Side-chain replacements in a minibinder against a bacterial helix-turn-helix protein

A tryptophan on a loop is the landmark of this site, which also includes a loop phenylalanine and helices bearing both nonpolar and acidic side chains. The target is a bacterial helix-turn-helix domain-containing protein, and the binder is a 91-residue minibinder. All structures and binding effects described here are computed, not measured.

Target sequence: MDIRPIKTDQDHGAALAEIEACRGAPEGSEEADRLDVLVTLVESYEARRWPLEPDQDFDPVDVLRHAIDELGHTQSELADLLGSRSRASEILSRRRALTVDMIRTISAAWKIPAELLVRPYRIDSAA

Starting binder sequence: SALEALVQGARLFLISLPGVRLKSVKIDREALRIELEFEFDEGADERERRLVRELLLLLEFLMLIVRKGGEESEEKAVQDLKKYVRYARRQ

In silico complex, binder last:
């Protein structure tokens, strides 16, 4: 099995299939070494093909921004749900943490799985 | 396409988890649906199970954006899936 560069989405798909075929290779084996190389090539292709603009982990505010920017909800709706325009603004700017009650309210109203909203994320100031 | 990019991101995540065996990936481009078939190995731990559940819920959420359409929105959805995969690899 030869190692070849990944230049197209087809090459990428084939490399992913080969990585799956090598799953469970014994540590130190030739198959494990090949797997390490393939993973490196895939990661390099993915970085070129789909560059990540912000160096920030995905968090609940990203989910809320999608709901507002792409799914038709509004910041005013969020403010109404939370009873405060300042709370909505502070949450969307990551200055206030979502509480369990806020998560429940948003999840029910906007039909977002609560699991996407409960993840810890960095807040500059305490709520 | 955004559909294909989401599928490849999910596929890469699932194959990177030692306790998960990916069995099939199906794309229905007309219905804008993705079907992932996988199983957990006997030794899969709670972390892997949680991460897979989160991925599936996120993917379902991002598919709403893909079905609504819009090149910029779809690109952002793909970027967010990739941000999640990067986070999950560090867990």
């Amino acid at each position: 099995m030869d190692i070849r560069p990944i230049k197209t989405d087809q090459d990428h798909g084939a490399a992913l299939a080969e990585i799956e075929a090598c799953r469970g290779a014994p540590e130190g084996s030739e198959e494990a070494d090949r797997l390490d190389v393939l993973v490196t090539l895939v990661e390099s292709y993915e970085a070129r093909r789909w560059p990540l603009e912000p160096d920030q982990d995905f968090d609940p505010v990203d989910v809320l921004r999608h709901a507002i920017d792409e799914l038709g909800h509004t910041q005013s709706e969020l403010a109404d749900l939370l009873g405060s325009r300042s709370r909505a603004s502070e949450i969307l700017s990551r200055r206030r943490a979502l509480t369990v009650d806020m998560i429940r309210t948003i999840s029910a109203a906007w039909k977002i799985p609560a699991e996407l909203l409960v993840r810890p994320y960095r807040i500059d100031s305490a709520a | 396409s955004a559909l294909e990019a989401l599928v490849q991101g999910a596929r890469l995540f699932l194959i990177s988890l030692p306790g998960v065996r990916l069995k099939s990936v199906k794309i229905d481009r007309e219905a804008l649906r993705i079907e992932l078939e996988f199983e957990f190995d006997e030794g899969a731990d709670e972390r892997e199970r949680r991460l897979v559940r989160e991925l599936l819920l996120l993917l379902e959420f991002l598919m709403l954006i893909v079905r609504k359409g819009g090149e910029e929105s779809e690109e952002k959805a793909v970027q967010d899936l990739k941000k999640y995969v990067r986070y999950a690899r560090r867990q």

Each step makes replacements in the working design, meaning the best binder so far, and is compared with it.

In step 1, it is F61Q+Y87N that is evaluated, and the result is predicted to bind far more loosely than the starting design. F61, on binder helix 2, sits against target V63, H66, L71, I112 and L116, while Y87, on helix 3, rests on target R119. The variant cannot be placed reliably and is dropped. Glutamine probably suits that largely nonpolar pocket poorly, though either replacement could be responsible.

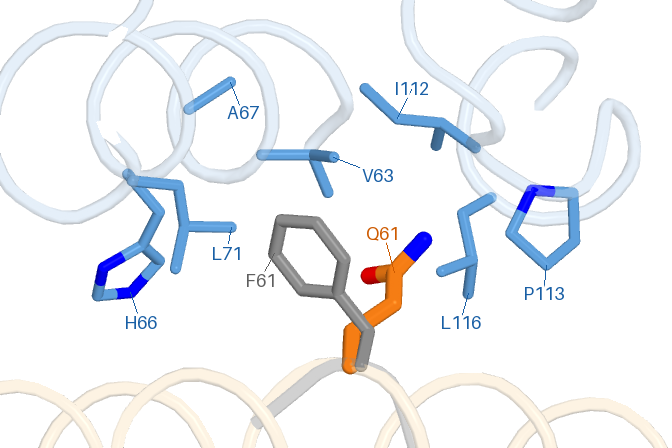
F61Q, overlaid on the earlier pose near target V63, H66, L71 and L116, with the old side chain gray, the new one orange and target residues blue. Each close-up shows one of several predicted models, with close polar atoms joined by dashes; the text counts only contacts that most of the models share.

In the L12S+I15R variant of step 2, predicted recognition of the target is about the same. On binder helix 1, S12 gives up leucine's contact with target L16. R15 forms a salt bridge with target E20, replacing isoleucine's packing there and a backbone hydrogen bond to target R23. Gains and losses may cancel, and the working design stays.

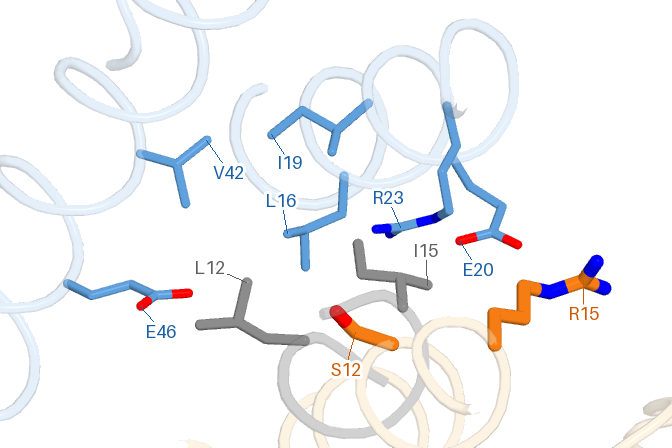
L12S+I15R beside target L16, E20, R23 and E46.

When E54D+K82M is introduced in step 3, modelled binding improves. M82, on binder helix 3, keeps lysine's contact with target W50 and adds one with target E46. Binder position 54 only grazes the target before and after. Methionine plausibly makes a better nonpolar partner for the tryptophan ring, but its effect is not isolated. Both replacements are carried forward.

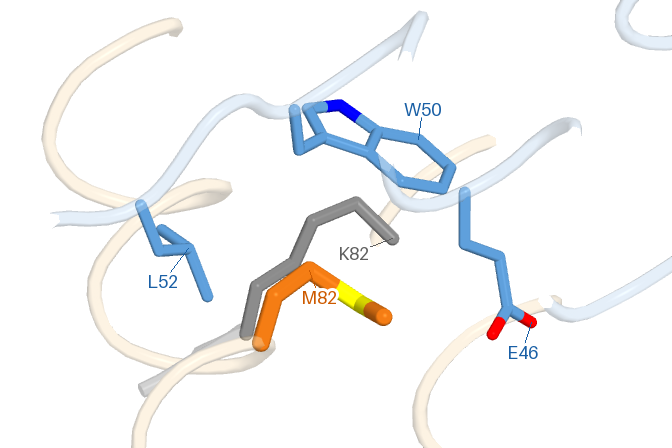
K82M beside target E46, W50 and L52.

For step 4, consider S73D+Y87Q, which worsens predicted binding. Binder S73 hydrogen-bonds to target E70, whereas D73 loses that bond and brings a like charge close, a likely penalty. Q87 touches target D57 as the tyrosine does, though with no ring to offer. Neither replacement is kept.

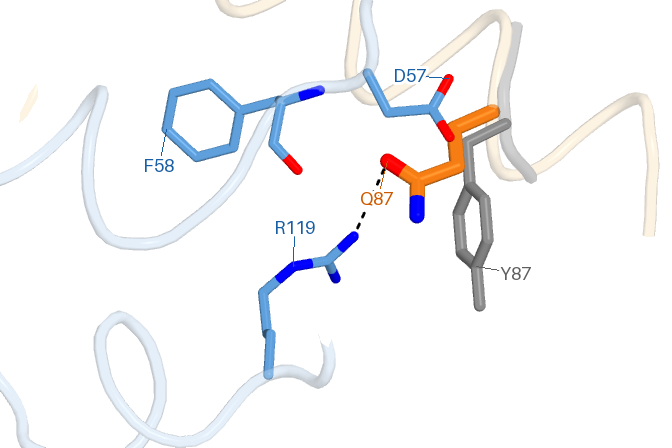
Y87Q beside target D57, F58 and R119.

In step 5, computed binding by the K83Y variant trails far behind that of the working design. K83, on binder helix 3, lies along target loop residues L52, Q56 and F58. A rigid ring may not fit where the flexible, charged lysine does, but there is no dependable model of the variant complex to confirm this. Lysine stays.

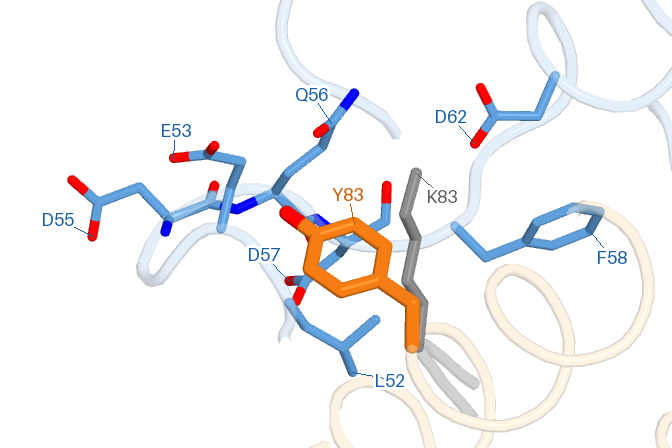
K83Y, overlaid on the earlier pose near target L52, Q56, F58 and D62.

In step 6, it is K68L+D80A that is tested, and the variant is expected to be a far looser binder. Binder K68 touches target E70. Binder D80 lies against target F58 and H66 and hydrogen-bonds to the histidine, despite the nearby negative charge of target D62. The variant's placement is uncertain, so lost packing or lost charge attraction is only a possible explanation. The pair is set aside.

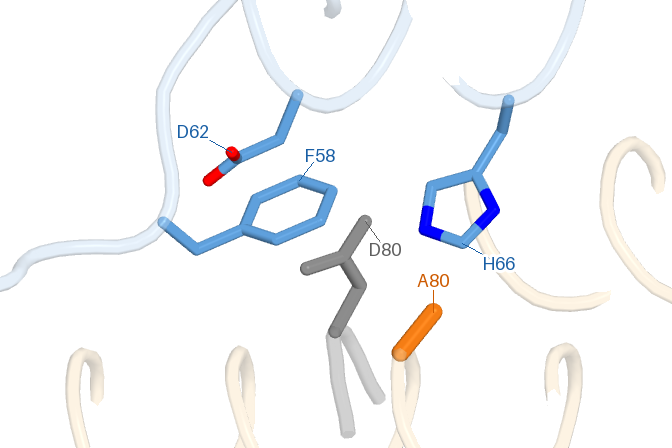
D80A beside target F58, D62 and H66.

In the K83F variant of step 7, predicted recognition is far poorer, and again no trustworthy pose emerges. Phenylalanine lacks tyrosine's hydroxyl yet fares similarly, which suggests that the trouble beside this acidic target loop is the ring or the missing positive charge. The working design keeps K83.

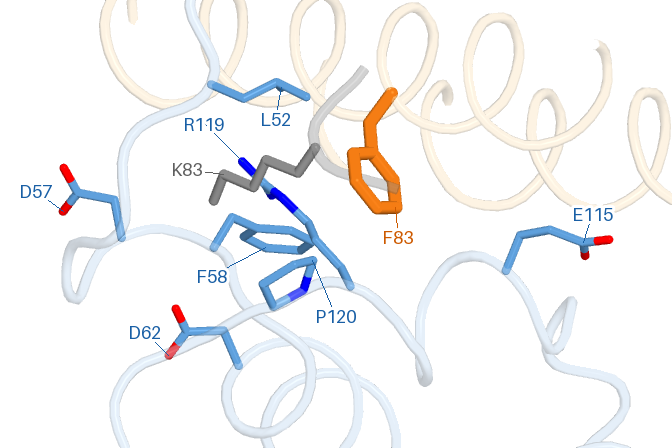
K83F beside target L52, D57, F58 and D62.

When L12S is introduced alone in step 8, modelled binding improves greatly. Leucine here touches target L16 and E46. Serine still reaches the former and now hydrogen-bonds to the latter, so a small hydroxyl seems a better neighbour for the carboxylate. I15R may have masked this benefit in step 2, although the background differs and that model lacks the hydrogen bond. L12S joins the working design.

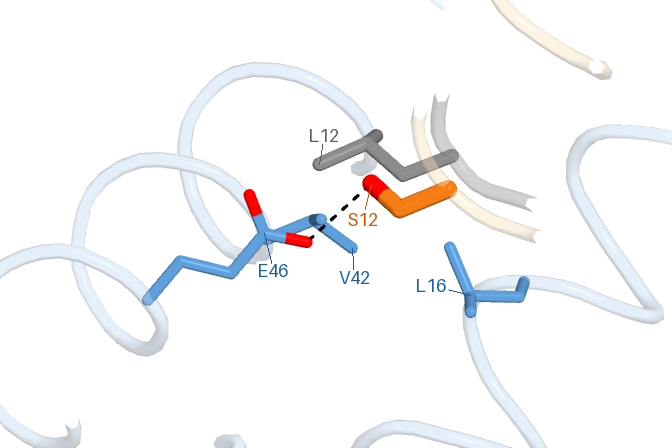
L12S beside target L16, V42 and E46.

For step 9, consider D80L, which strengthens predicted binding. Leucine gives up the hydrogen bond to target H66 but nestles against target F58, D62 and H66 with no charge conflict. Binder F61 also gains contact with target A67. Removing the acid while filling its space probably explains the gain, as the alanine of step 6 would offer much less surface. D80L is retained.

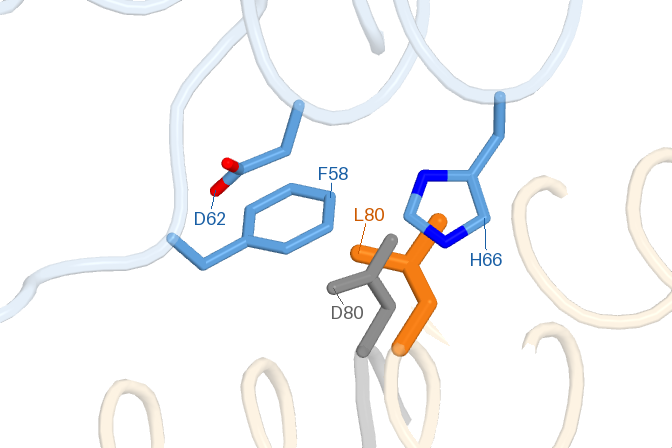
D80L beside target F58, D62 and H66.

In step 10, computed binding by the K76Q variant resembles that of the working design. On binder helix 3, glutamine preserves the contact with target E70, while a backbone hydrogen bond to target H66 disappears at no evident cost. The charge seems dispensable here, but the replacement is not adopted.

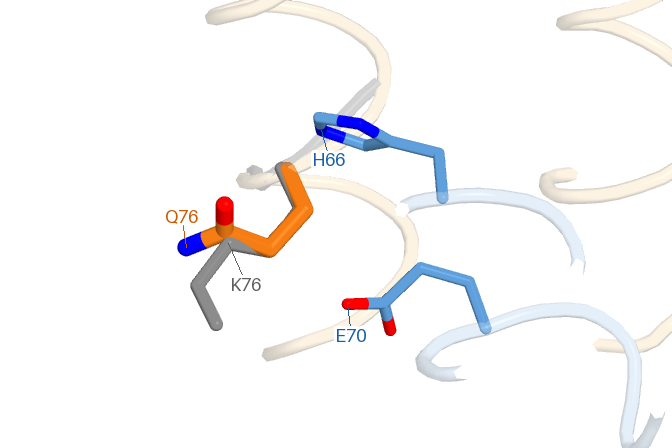
K76Q beside target H66 and E70.

In step 11, it is K68L+Y87F that is assessed, and the predicted result is a looser binder. K68, on binder helix 2, reaches target E70 and L71, whereas leucine merely brushes the latter. F87 stays against target D57, F58 and R119 but lacks the hydroxyl to hydrogen-bond with that arginine. Either loss could matter, and both replacements are dropped.

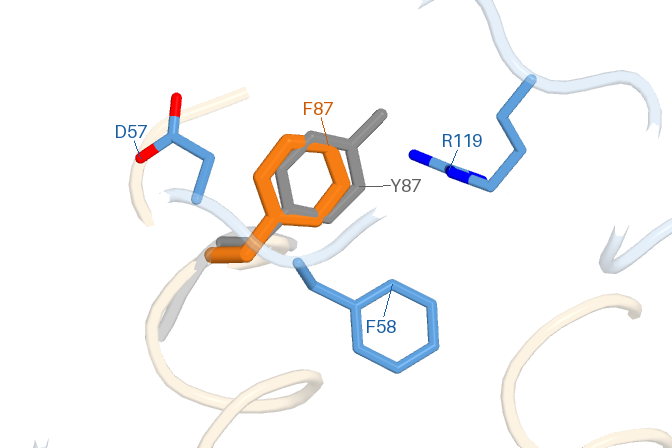
Y87F beside target D57, F58 and R119.

In the D54Q+Y84I variant of step 12, modelled recognition is far poorer. Binder position 54 trades a salt bridge with target R119 for a hydrogen bond to target E115, and position 84 shifts from target F58 to L116. Binder L57 and L58 also lose contacts, suggesting that helix 2 sits less snugly. The working design is unchanged.

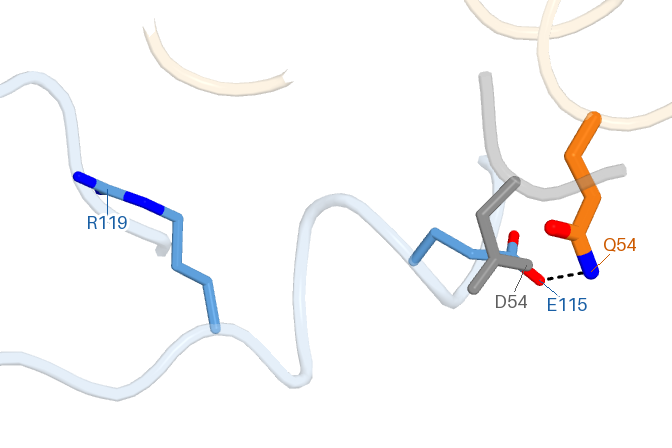
D54Q beside target E115 and R119.

When I15V is introduced in step 13, predicted binding is essentially unchanged. The shorter side chain on binder helix 1 still meets target I19 and E20 but no longer reaches target L16, a contact that apparently matters little. Isoleucine remains.

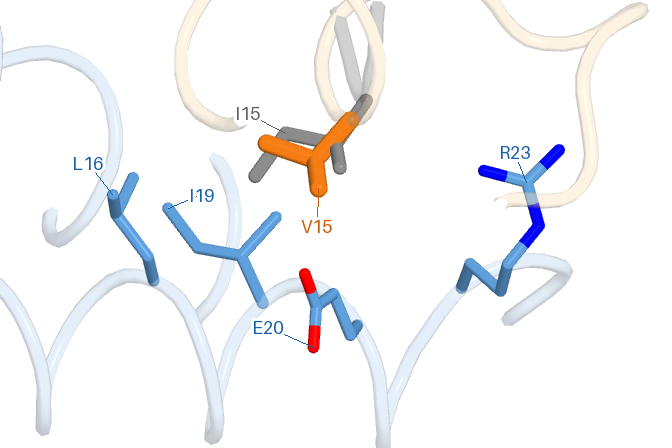
I15V beside target L16, I19 and E20.

For step 14, consider S12E+R86A, which greatly worsens expected binding. Binder E12 puts a negative charge beside target E46 where serine offers a hydrogen bond. A86 loses arginine's hydrogen bonds to the backbone of target E46 and W50 and scarcely reaches target L52. Both changes look unfavourable, their shares are unknown, and neither is kept.

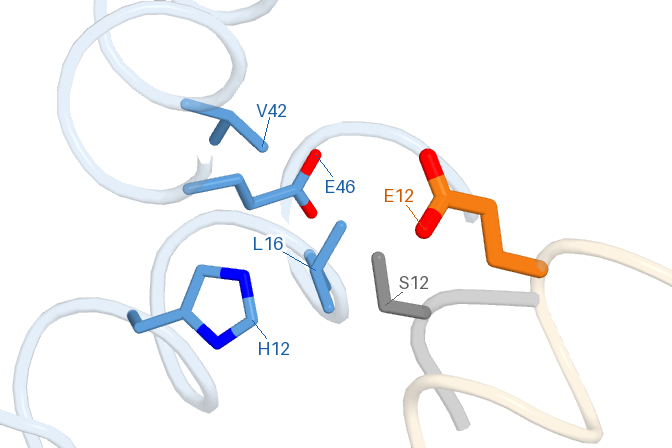
S12E beside target L16, V42 and E46.

In step 15, predicted binding by the L14A+L57A variant surpasses that of the working design. A57, on binder helix 2, meets target P113, E115 and L116 just as leucine does, while position 14 goes from no stable contact to grazing target R23. These contacts do not explain the gain, though new ones from binder E60 to target P113 and binder Q79 to the backbone of target P51 hint at closer seating. Both replacements are carried forward.

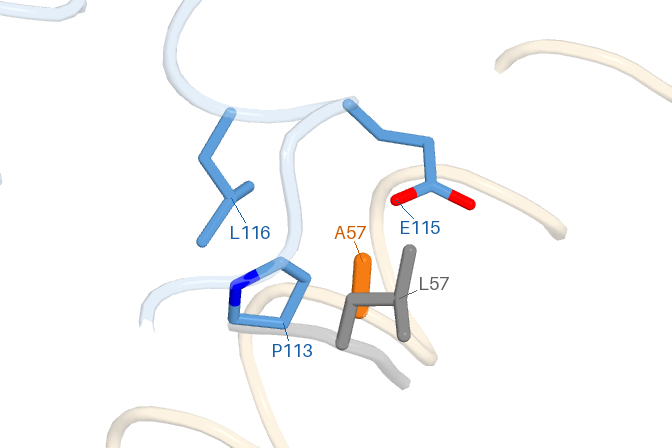
L57A beside target P113, E115 and L116.

In step 16, it is L80H+R86I that is evaluated, and the variant is modelled as a looser binder. H80 hydrogen-bonds to target H66 but loses leucine's contact with target D62. I86 lies against target E46, W50 and L52 without arginine's hydrogen bond to the tryptophan's backbone. The new contacts apparently do not repay the losses, and the pair is dropped.

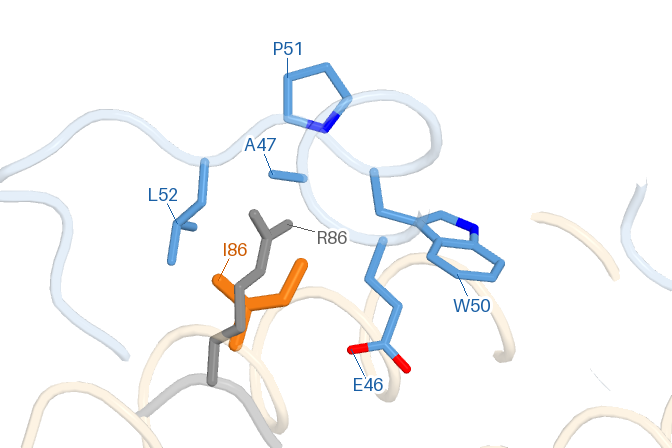
R86I beside target E46, W50 and L52.

The best design overall carries L12S+L14A+E54D+L57A+D80L+K82M and is predicted to bind far better than the start.

Final binder sequence: SALEALVQGARSFAISLPGVRLKSVKIDREALRIELEFEFDEGADERERRLVRDLLALLEFLMLIVRKGGEESEEKAVQLLMKYVRYARRQ

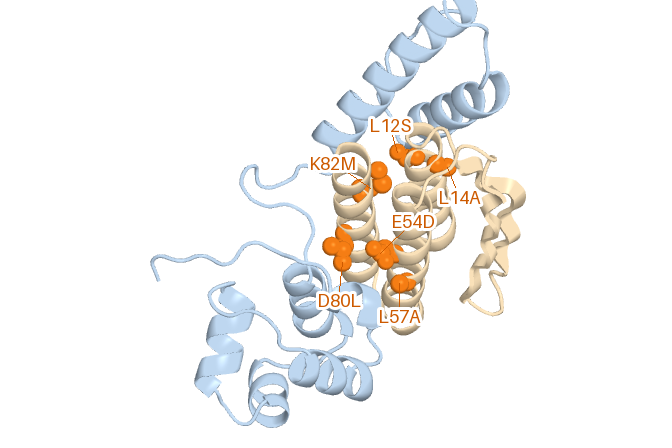
The whole final complex, with the target pale blue, the binder pale orange and side chains that differ from the start as orange spheres.

The predictions favor a binder with nonpolar contacts in the middle of the interface and well-matched polar ones around them. The clearest evidence, from single replacements, supports a small hydrogen-bonding residue at binder position 12 facing target E46, leucine at 80 against target F58 and H66, and lysine at 83, which in the final model forms a salt bridge with target D62. Binder position 15 tolerates valine, and 76 tolerates glutamine.

Paired replacements give less certain support for binder F61 in the pocket around target V63 and L71, M82 on target W50, and alanine at binder positions 14 and 57. They also favor keeping binder D54 and Y87 near target R119, K68 and S73 near target E70, Y84 on target F58, and R86 at the backbone of target W50. The predictions argue against acids facing target E46, D62 or E70, aromatic rings at binder position 83 and, probably, a polar side chain at 61.